The binder covers a patch of a STAS-like domain-containing protein from Pasteurella multocida, where several loops meet short stretches of helix. Aromatic and aliphatic side chains lie here among charged and polar ones. The binder is a 72-residue minibinder with two main helices. All structures and outcomes described here are model predictions, and none has been measured.

Target sequence: MKRKQMTNEIKIYVKDFSDDPFGRDDNDGPFNGDKFRREYLSDAFKKFDKIIVDFDGLQAFPGTSFIGSAFVGLMTIDKIPYQTILSKLEVLPKDSVYPETVKIILNTQRHLTIGRL

Starting binder: EEEEEEEELEKIERIFREMRRLKRQFRRKILKAIREGKSPKQFKRIMDDFRGQLPIFLFRLRRLIRRLFRRQ

This is the structural model for those sequences.
Amino acid sequence: MKRKQMTNEIKIYVKDFSDDPFGRDDNDGPFNGDKFRREYLSDAFKKFDKIIVDFDGLQAFPGTSFIGSAFVGLMTIDKIPYQTILSKLEVLPKDSVYPETVKIILNTQRHLTIGRL
Amino acid sequence: EEEEEEEELEKIERIFREMRRLKRQFRRKILKAIREGKSPKQFKRIMDDFRGQLPIFLFRLRRLIRRLFRRQ
Repeated sequence: MKRKQMTNEIKIYVKDFSDDPFGRDDNDGPFNGDKFRREYLSDAFKKFDKIIVDFDGLQAFPGTSFIGSAFVGLMTIDKIPYQTILSKLEVLPKDSVYPETVKIILNTQRHLTIGRL
Repeated sequence: EEEEEEEELEKIERIFREMRRLKRQFRRKILKAIREGKSPKQFKRIMDDFRGQLPIFLFRLRRLIRRLFRRQ
């Protein structure tokens, strides 16, 4: 029963959540990284083999606290293994600072998988 | 060669321009937050975002510098 050769994927545009996302959690504002994780990322990582997160079209860089809560929270709160996130996640635009920023933040926090955000 | 070295130096200068732009955005956010009477927690978040970006710039610089030594 081998039907896995097709990629089951979803593409998520951060701008559909907010044009100007900011902050770690509700104490920082309504369009924060924890909320983005809960509403867009958590379920996607459970249902799909490939998750594409596209940062195009934002008014400003959302900040490392937004990115940290959104992506490191997948490890610390949703308990998704680091290697699973790496294997499933693609960050766009490829020629932007976003892919490298997300990768660095995830890698830096793999040694501190206990919730520190 | 000198042509390739000049290209790497231009990439390094671009990183410094990006750092200067980030510093200006940080300054504006802090001053705006003071003007608007934002909470200590909101100030801390702005400061933490600036602090969090610095290792990313250092990582990118180290990679470019390493490439220069590899060519030497």

At the start, the binder's second helix makes the contacts, running from target F22 and D28, past T64 and S65, to E100 and I104.

## Variant 1: position 57

With F57->M, predicted affinity is essentially unchanged. The phenylalanine on the second helix has no steady contact, whereas the flexible methionine packs against target V97. That contact brings no clear gain, so the starting design stays.

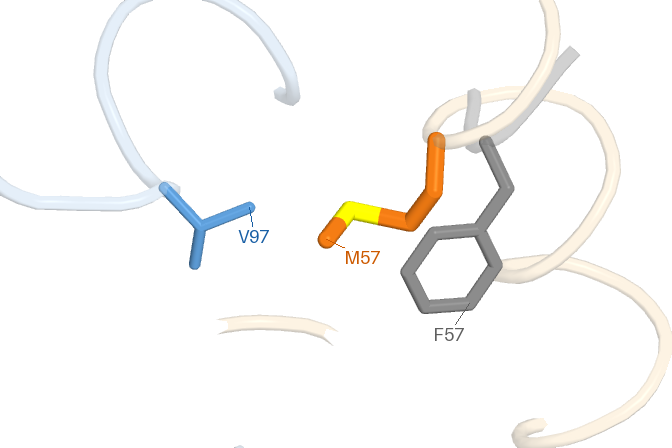
F57->M beside target V97, with the old side chain gray, the new one orange and target residues blue. Dashes in these pictures mark polar contacts in a single prediction; the text follows the consensus of the predictions, so the two can differ.

## Variant 2: positions 41 and 49

K41->N with D49->Y is predicted to bind more weakly. Binder K41 only grazes target N27, but D49 packs on target G63 and hydrogen-bonds to T64 and S65. The variant has no reliable modelled placement. A bulky ring probably disrupts those bonds, though the edits are not separated.

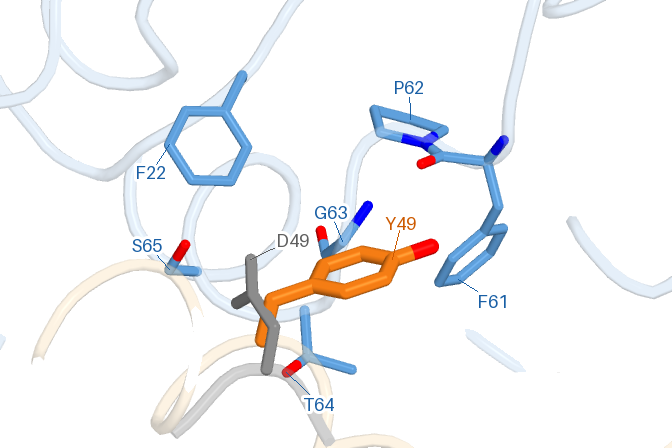
D49->Y, laid onto the earlier design's pose, with target F22, F61, G63, T64 and S65.

## Variant 3: positions 45 and 46

R45->M and I46->A together leave predicted affinity about level. Binder R45 forms a salt bridge with target D28 and packs on F22, but sits near the like-charged target R24. Methionine packs on target F22, G23, D28 and S65, while alanine loses isoleucine's contact with F22. New contacts from the binder's first helix may offset the losses. Neither edit is kept.

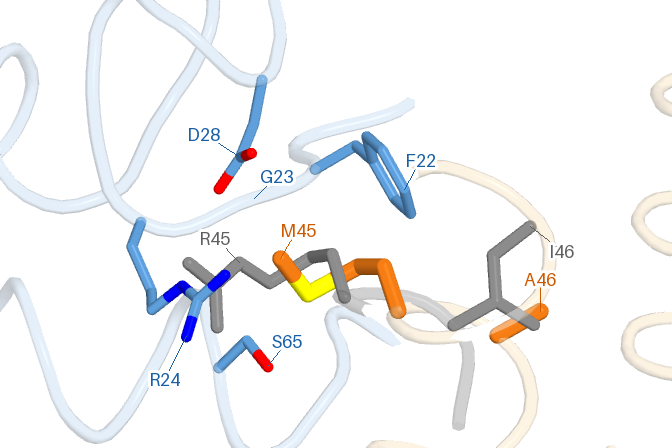
R45->M and I46->A with target F22, G23, R24, D28 and S65.

## Variant 4: positions 48 and 49

Predicted affinity falls with D48->M and D49->N. Binder D48 only brushes target T64, and the model cannot place the variant with confidence. Asparagine nearly matches aspartate in shape, so the target's T64–S65 backbone may prefer a charged hydrogen-bond acceptor, although the methionine could also be responsible.

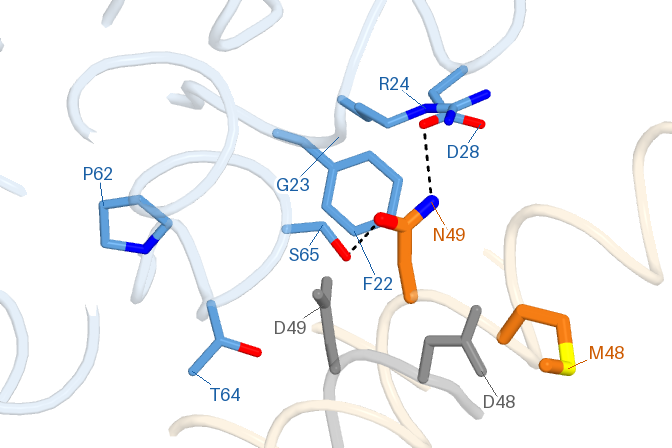
D49->N and D48->M with target residues including F22, T64 and S65.

## Variant 5: position 45

R45->Q is predicted to weaken binding. Glutamine cannot form arginine's salt bridge with target D28, and no dependable pose emerges. Methionine also lacks the charge but was tolerated alongside I46->A, perhaps because it offers more nonpolar packing.

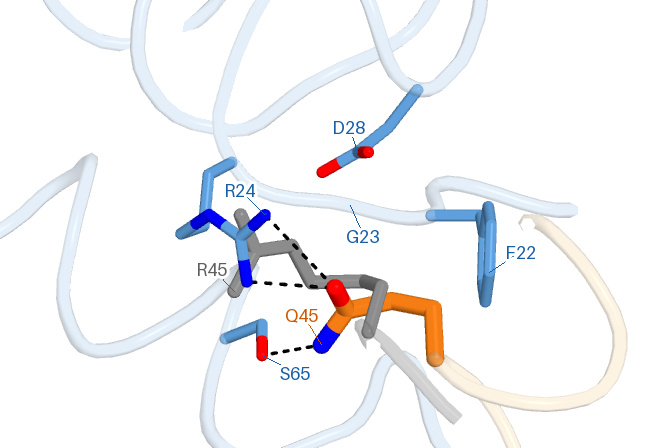
R45->Q with target F22, G23, R24, D28 and S65.

## Variant 6: positions 45 and 52

The pair R45->K and G52->E lowers predicted affinity. Lysine keeps the positive charge but lacks arginine's broad, flat tip, and glutamate adds a side chain where glycine scarcely meets target T64. The placement is uncertain, and neither edit can be singled out.

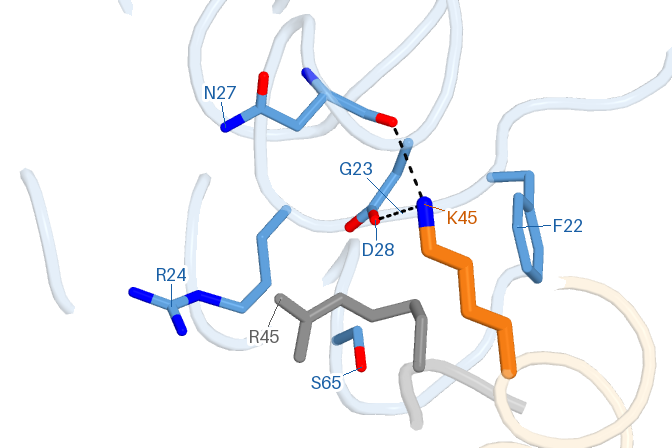
R45->K with target F22, G23, R24, N27, D28 and S65.

## Variant 7: position 21

With R21->Q, the binder is predicted to bind more tightly. This arginine on the first helix has no lasting contact, while glutamine packs on target F61. A shorter, neutral side chain may settle more easily against that aromatic loop residue. This becomes the best design so far.

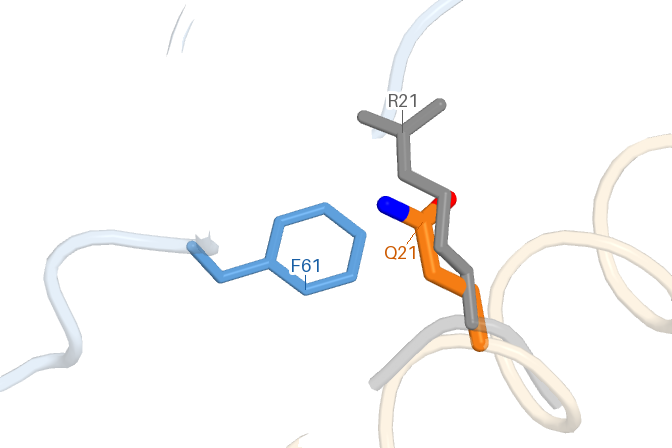
R21->Q near target F61, with the old binder laid onto the new pose.

## Variant 8: position 45

Predicted affinity falls sharply with R45->F. The arginine's salt bridge to target D28 is given up, and the model finds no convincing arrangement. In this sequence, the ring apparently cannot compensate. The edit is dropped.

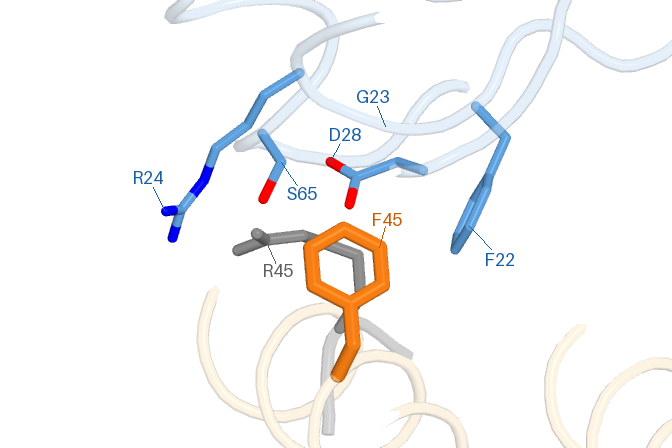
R45->F with target F22, G23, R24, D28 and S65.

## Variant 9: position 56

The I56->N variant is predicted to bind more weakly. Isoleucine packs on T101 and I104 of a target helix, whereas asparagine makes only a hydrogen bond to T101. Binder Q21 and Q53 gain bonds to the target backbone, but these seem not to repay the lost hydrophobic packing.

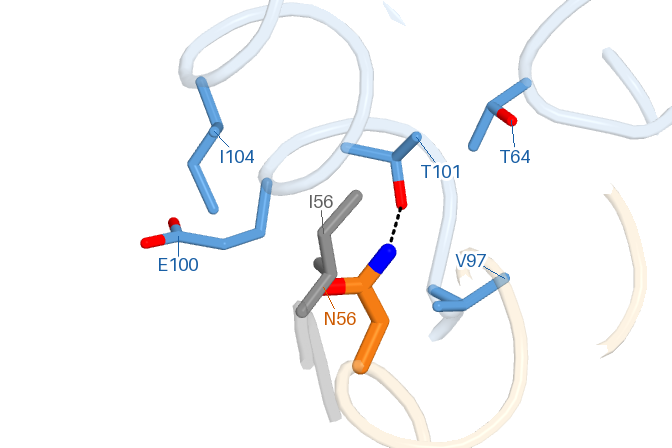
I56->N with target T64, V97, E100, T101 and I104.

## Variant 10: position 60

R60->Y makes little difference to predicted affinity. Arginine packs on target E100, and tyrosine keeps that contact while reaching V97. Binder R14, I15 and F57 also gain packing, yet the broader interface yields no clear benefit, and the edit is set aside.

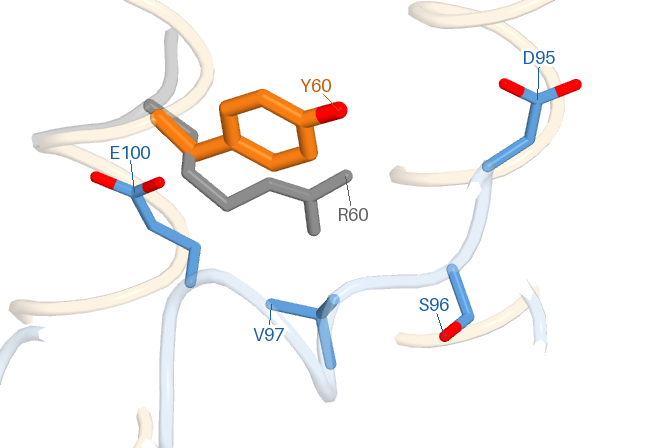
R60->Y with target D95, S96, V97 and E100.

## Variant 11: position 18

E18->I is predicted to bind far more weakly. The glutamate on the first helix packs on target V97, and with isoleucine the pose becomes unreliable. A hydrophobic neighbor does not guarantee that a hydrophobic replacement fits, and glutamate's reach or polar tip may matter here.

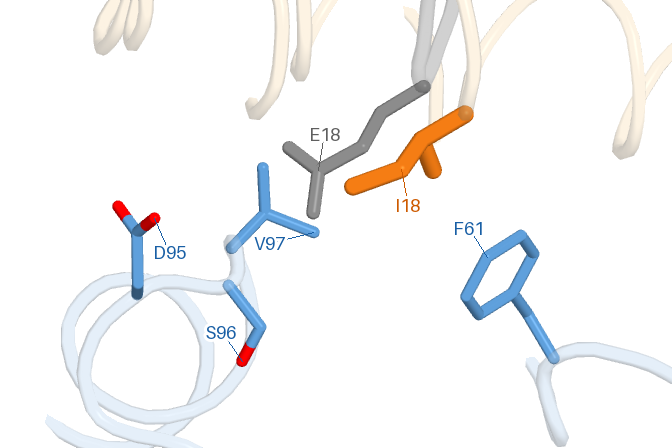
E18->I with target F61, D95, S96 and V97.

## Variant 12: positions 18 and 57

Combining E18->L with F57->Y reduces predicted affinity. In the best design so far, both original residues pack on target V97, but the variant cannot be placed reliably. This fits a preference for glutamate at binder position 18, though tyrosine's added hydroxyl may contribute.

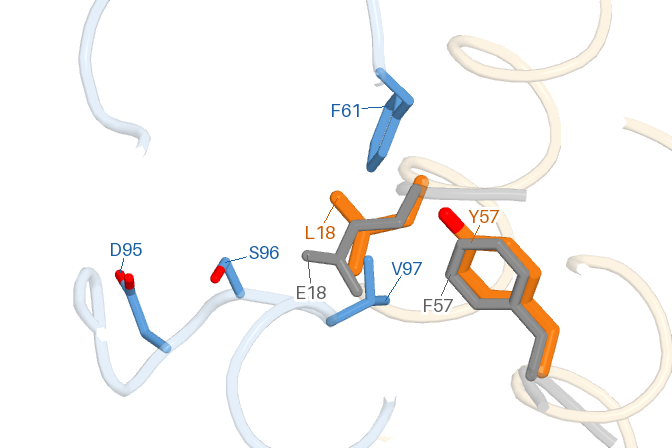
E18->L and F57->Y with target F61, D95, S96 and V97.

## Variant 13: position 45

With R45->D, predicted affinity drops. A short, negative side chain replaces the salt-bridge partner of target D28. Repulsion and reduced packing are plausible causes, but the model offers no trustworthy pose to check them against.

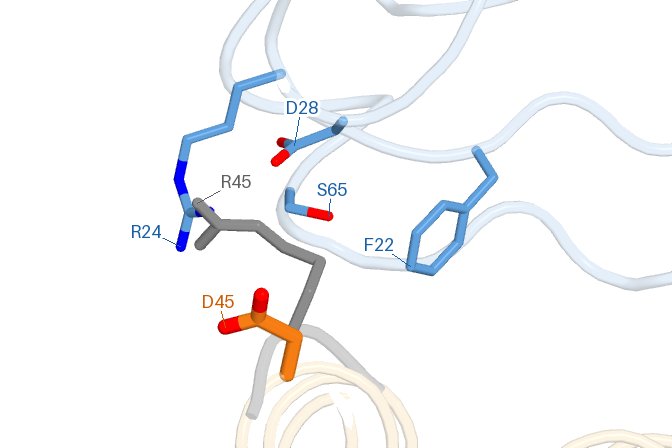
R45->D with target F22, R24, D28 and S65.

## Variant 14: positions 29 and 60

K29->Q with R60->Y is predicted to bind more tightly. Binder position 29 trades a salt bridge with target D20 for packing on F22, while binder R45 and I46 lose contact with that ring. Tyrosine lies on target S96 and V97, and binder K11, R14 and I15 gain packing along D95–V97. R60->Y alone made little difference to the same design, which points to the glutamine or the combination. Both edits are carried forward.

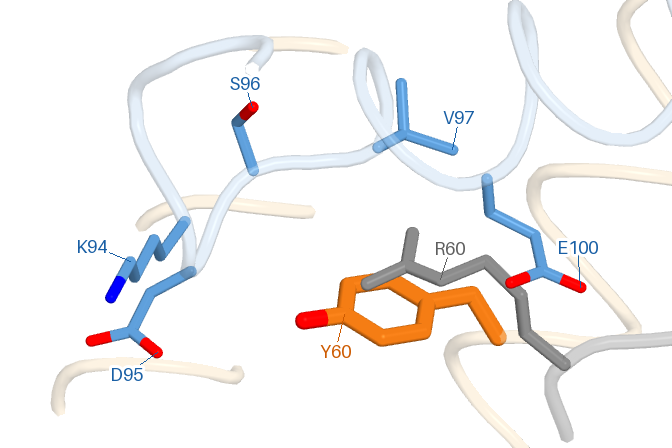
R60->Y with target K94, D95, S96, V97 and E100.

## Variant 15: position 25

Q25->W brings a large fall in predicted affinity. The binder's glutamine hydrogen-bonds to target D20 and the F61 backbone while packing on F22 and A60, bridging two loops. Tryptophan leaves the placement unresolved, probably because it is too bulky and cannot reproduce those bonds.

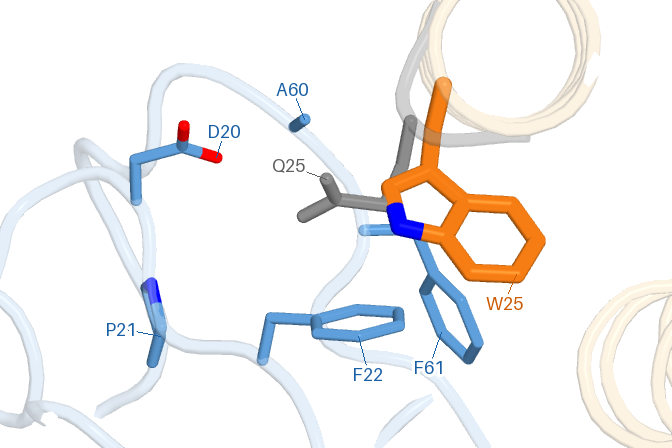
Q25->W with target D20, P21, F22, A60 and F61.

## Variant 16: positions 45 and 52

Predicted affinity rises with R45->F and G52->E. Binder position 45 gives up salt bridges to target D25 and D28, escapes the like charge of target R24, and packs on target F22, R24, D28 and S65. The new glutamate packs against and hydrogen-bonds to target T64, and binder Q42 now bonds to target D28.

Each edit appeared earlier in a variant predicted to bind more weakly. Their pairing, or the intervening changes to the binder, may explain the reversal. Both enter the best design so far.

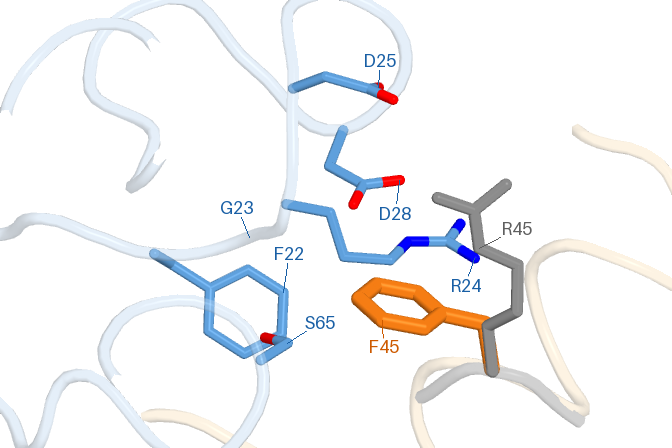
R45->F with target F22, G23, R24, D25, D28 and S65.

## Variant 17: positions 53 and 69

The variant carrying Q53->T and F69->A is predicted to bind more weakly. Binder Q53 packs on target F61 and T64 and hydrogen-bonds to T101. The shorter threonine bonds to T64 instead, and binder I15, E18 and Q42 lose contacts. Lost reach may matter, though position 69, which has no steady target contact either way, could affect the binder's own fold.

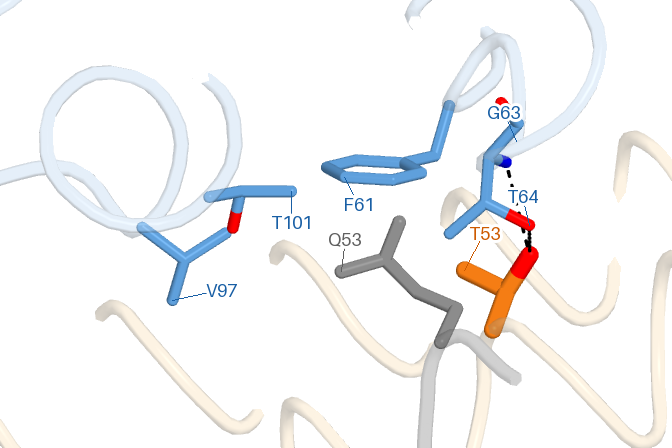
Q53->T with target F61, G63, T64, V97 and T101.

## Variant 18: position 57

F57->M now raises predicted affinity. Both side chains pack on target F61 and V97. Elsewhere, binder Y60 gains a hydrogen bond to the target S96 backbone, and binder F59 leaves E100. The contacts do not fully explain why an edit that was neutral at the start helps here, though methionine may adapt better to the altered interface. It is kept.

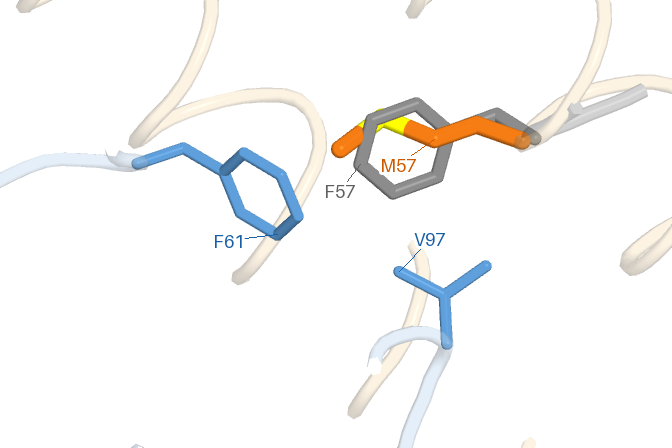
F57->M with target F61 and V97.

## What the target wants

The last variant is the best overall, and is predicted to bind far more tightly than the start, with a confidently modelled interface. It carries R21->Q, K29->Q, R45->F, G52->E, F57->M and R60->Y.

Final binder: EEEEEEEELEKIERIFREMRQLKRQFRRQILKAIREGKSPKQFKFIMDDFREQLPIMLFYLRRLIRRLFRRQ

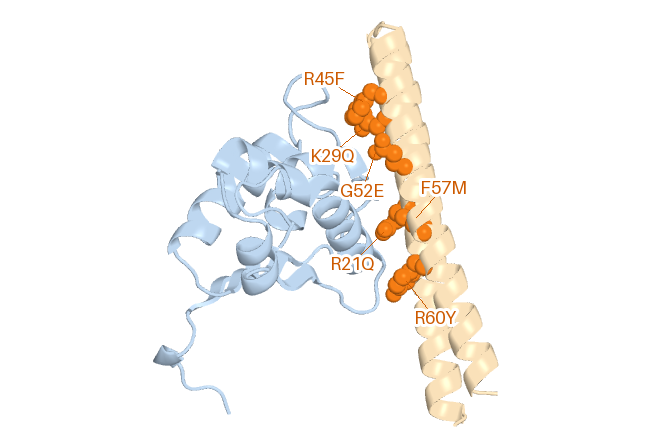
The final complex, with the target pale blue, the binder pale orange and side chains that differ from the start as orange spheres.

The predictions favor a binder that uses both helices. On the first, they favor E18 against target V97, and glutamines at 21, 25 and 29 along the loops bearing target F22 and F61. On the second, they favor D49 bonding to target T64 and S65, the long polar Q53 reaching T101, and hydrophobic I56 on T101 and I104.

Other preferences depend on context. Binder F45, against target F22, is favored only with E52 in the later design, and M57 and Y60, around target V97, only alongside other edits. The predictions argue against branched hydrophobic residues at binder position 18, tryptophan at 25, glutamine or aspartate at 45 and asparagine at 56. Replacing D49 or shortening Q53 also looks unfavorable, although those edits appear only in pairs.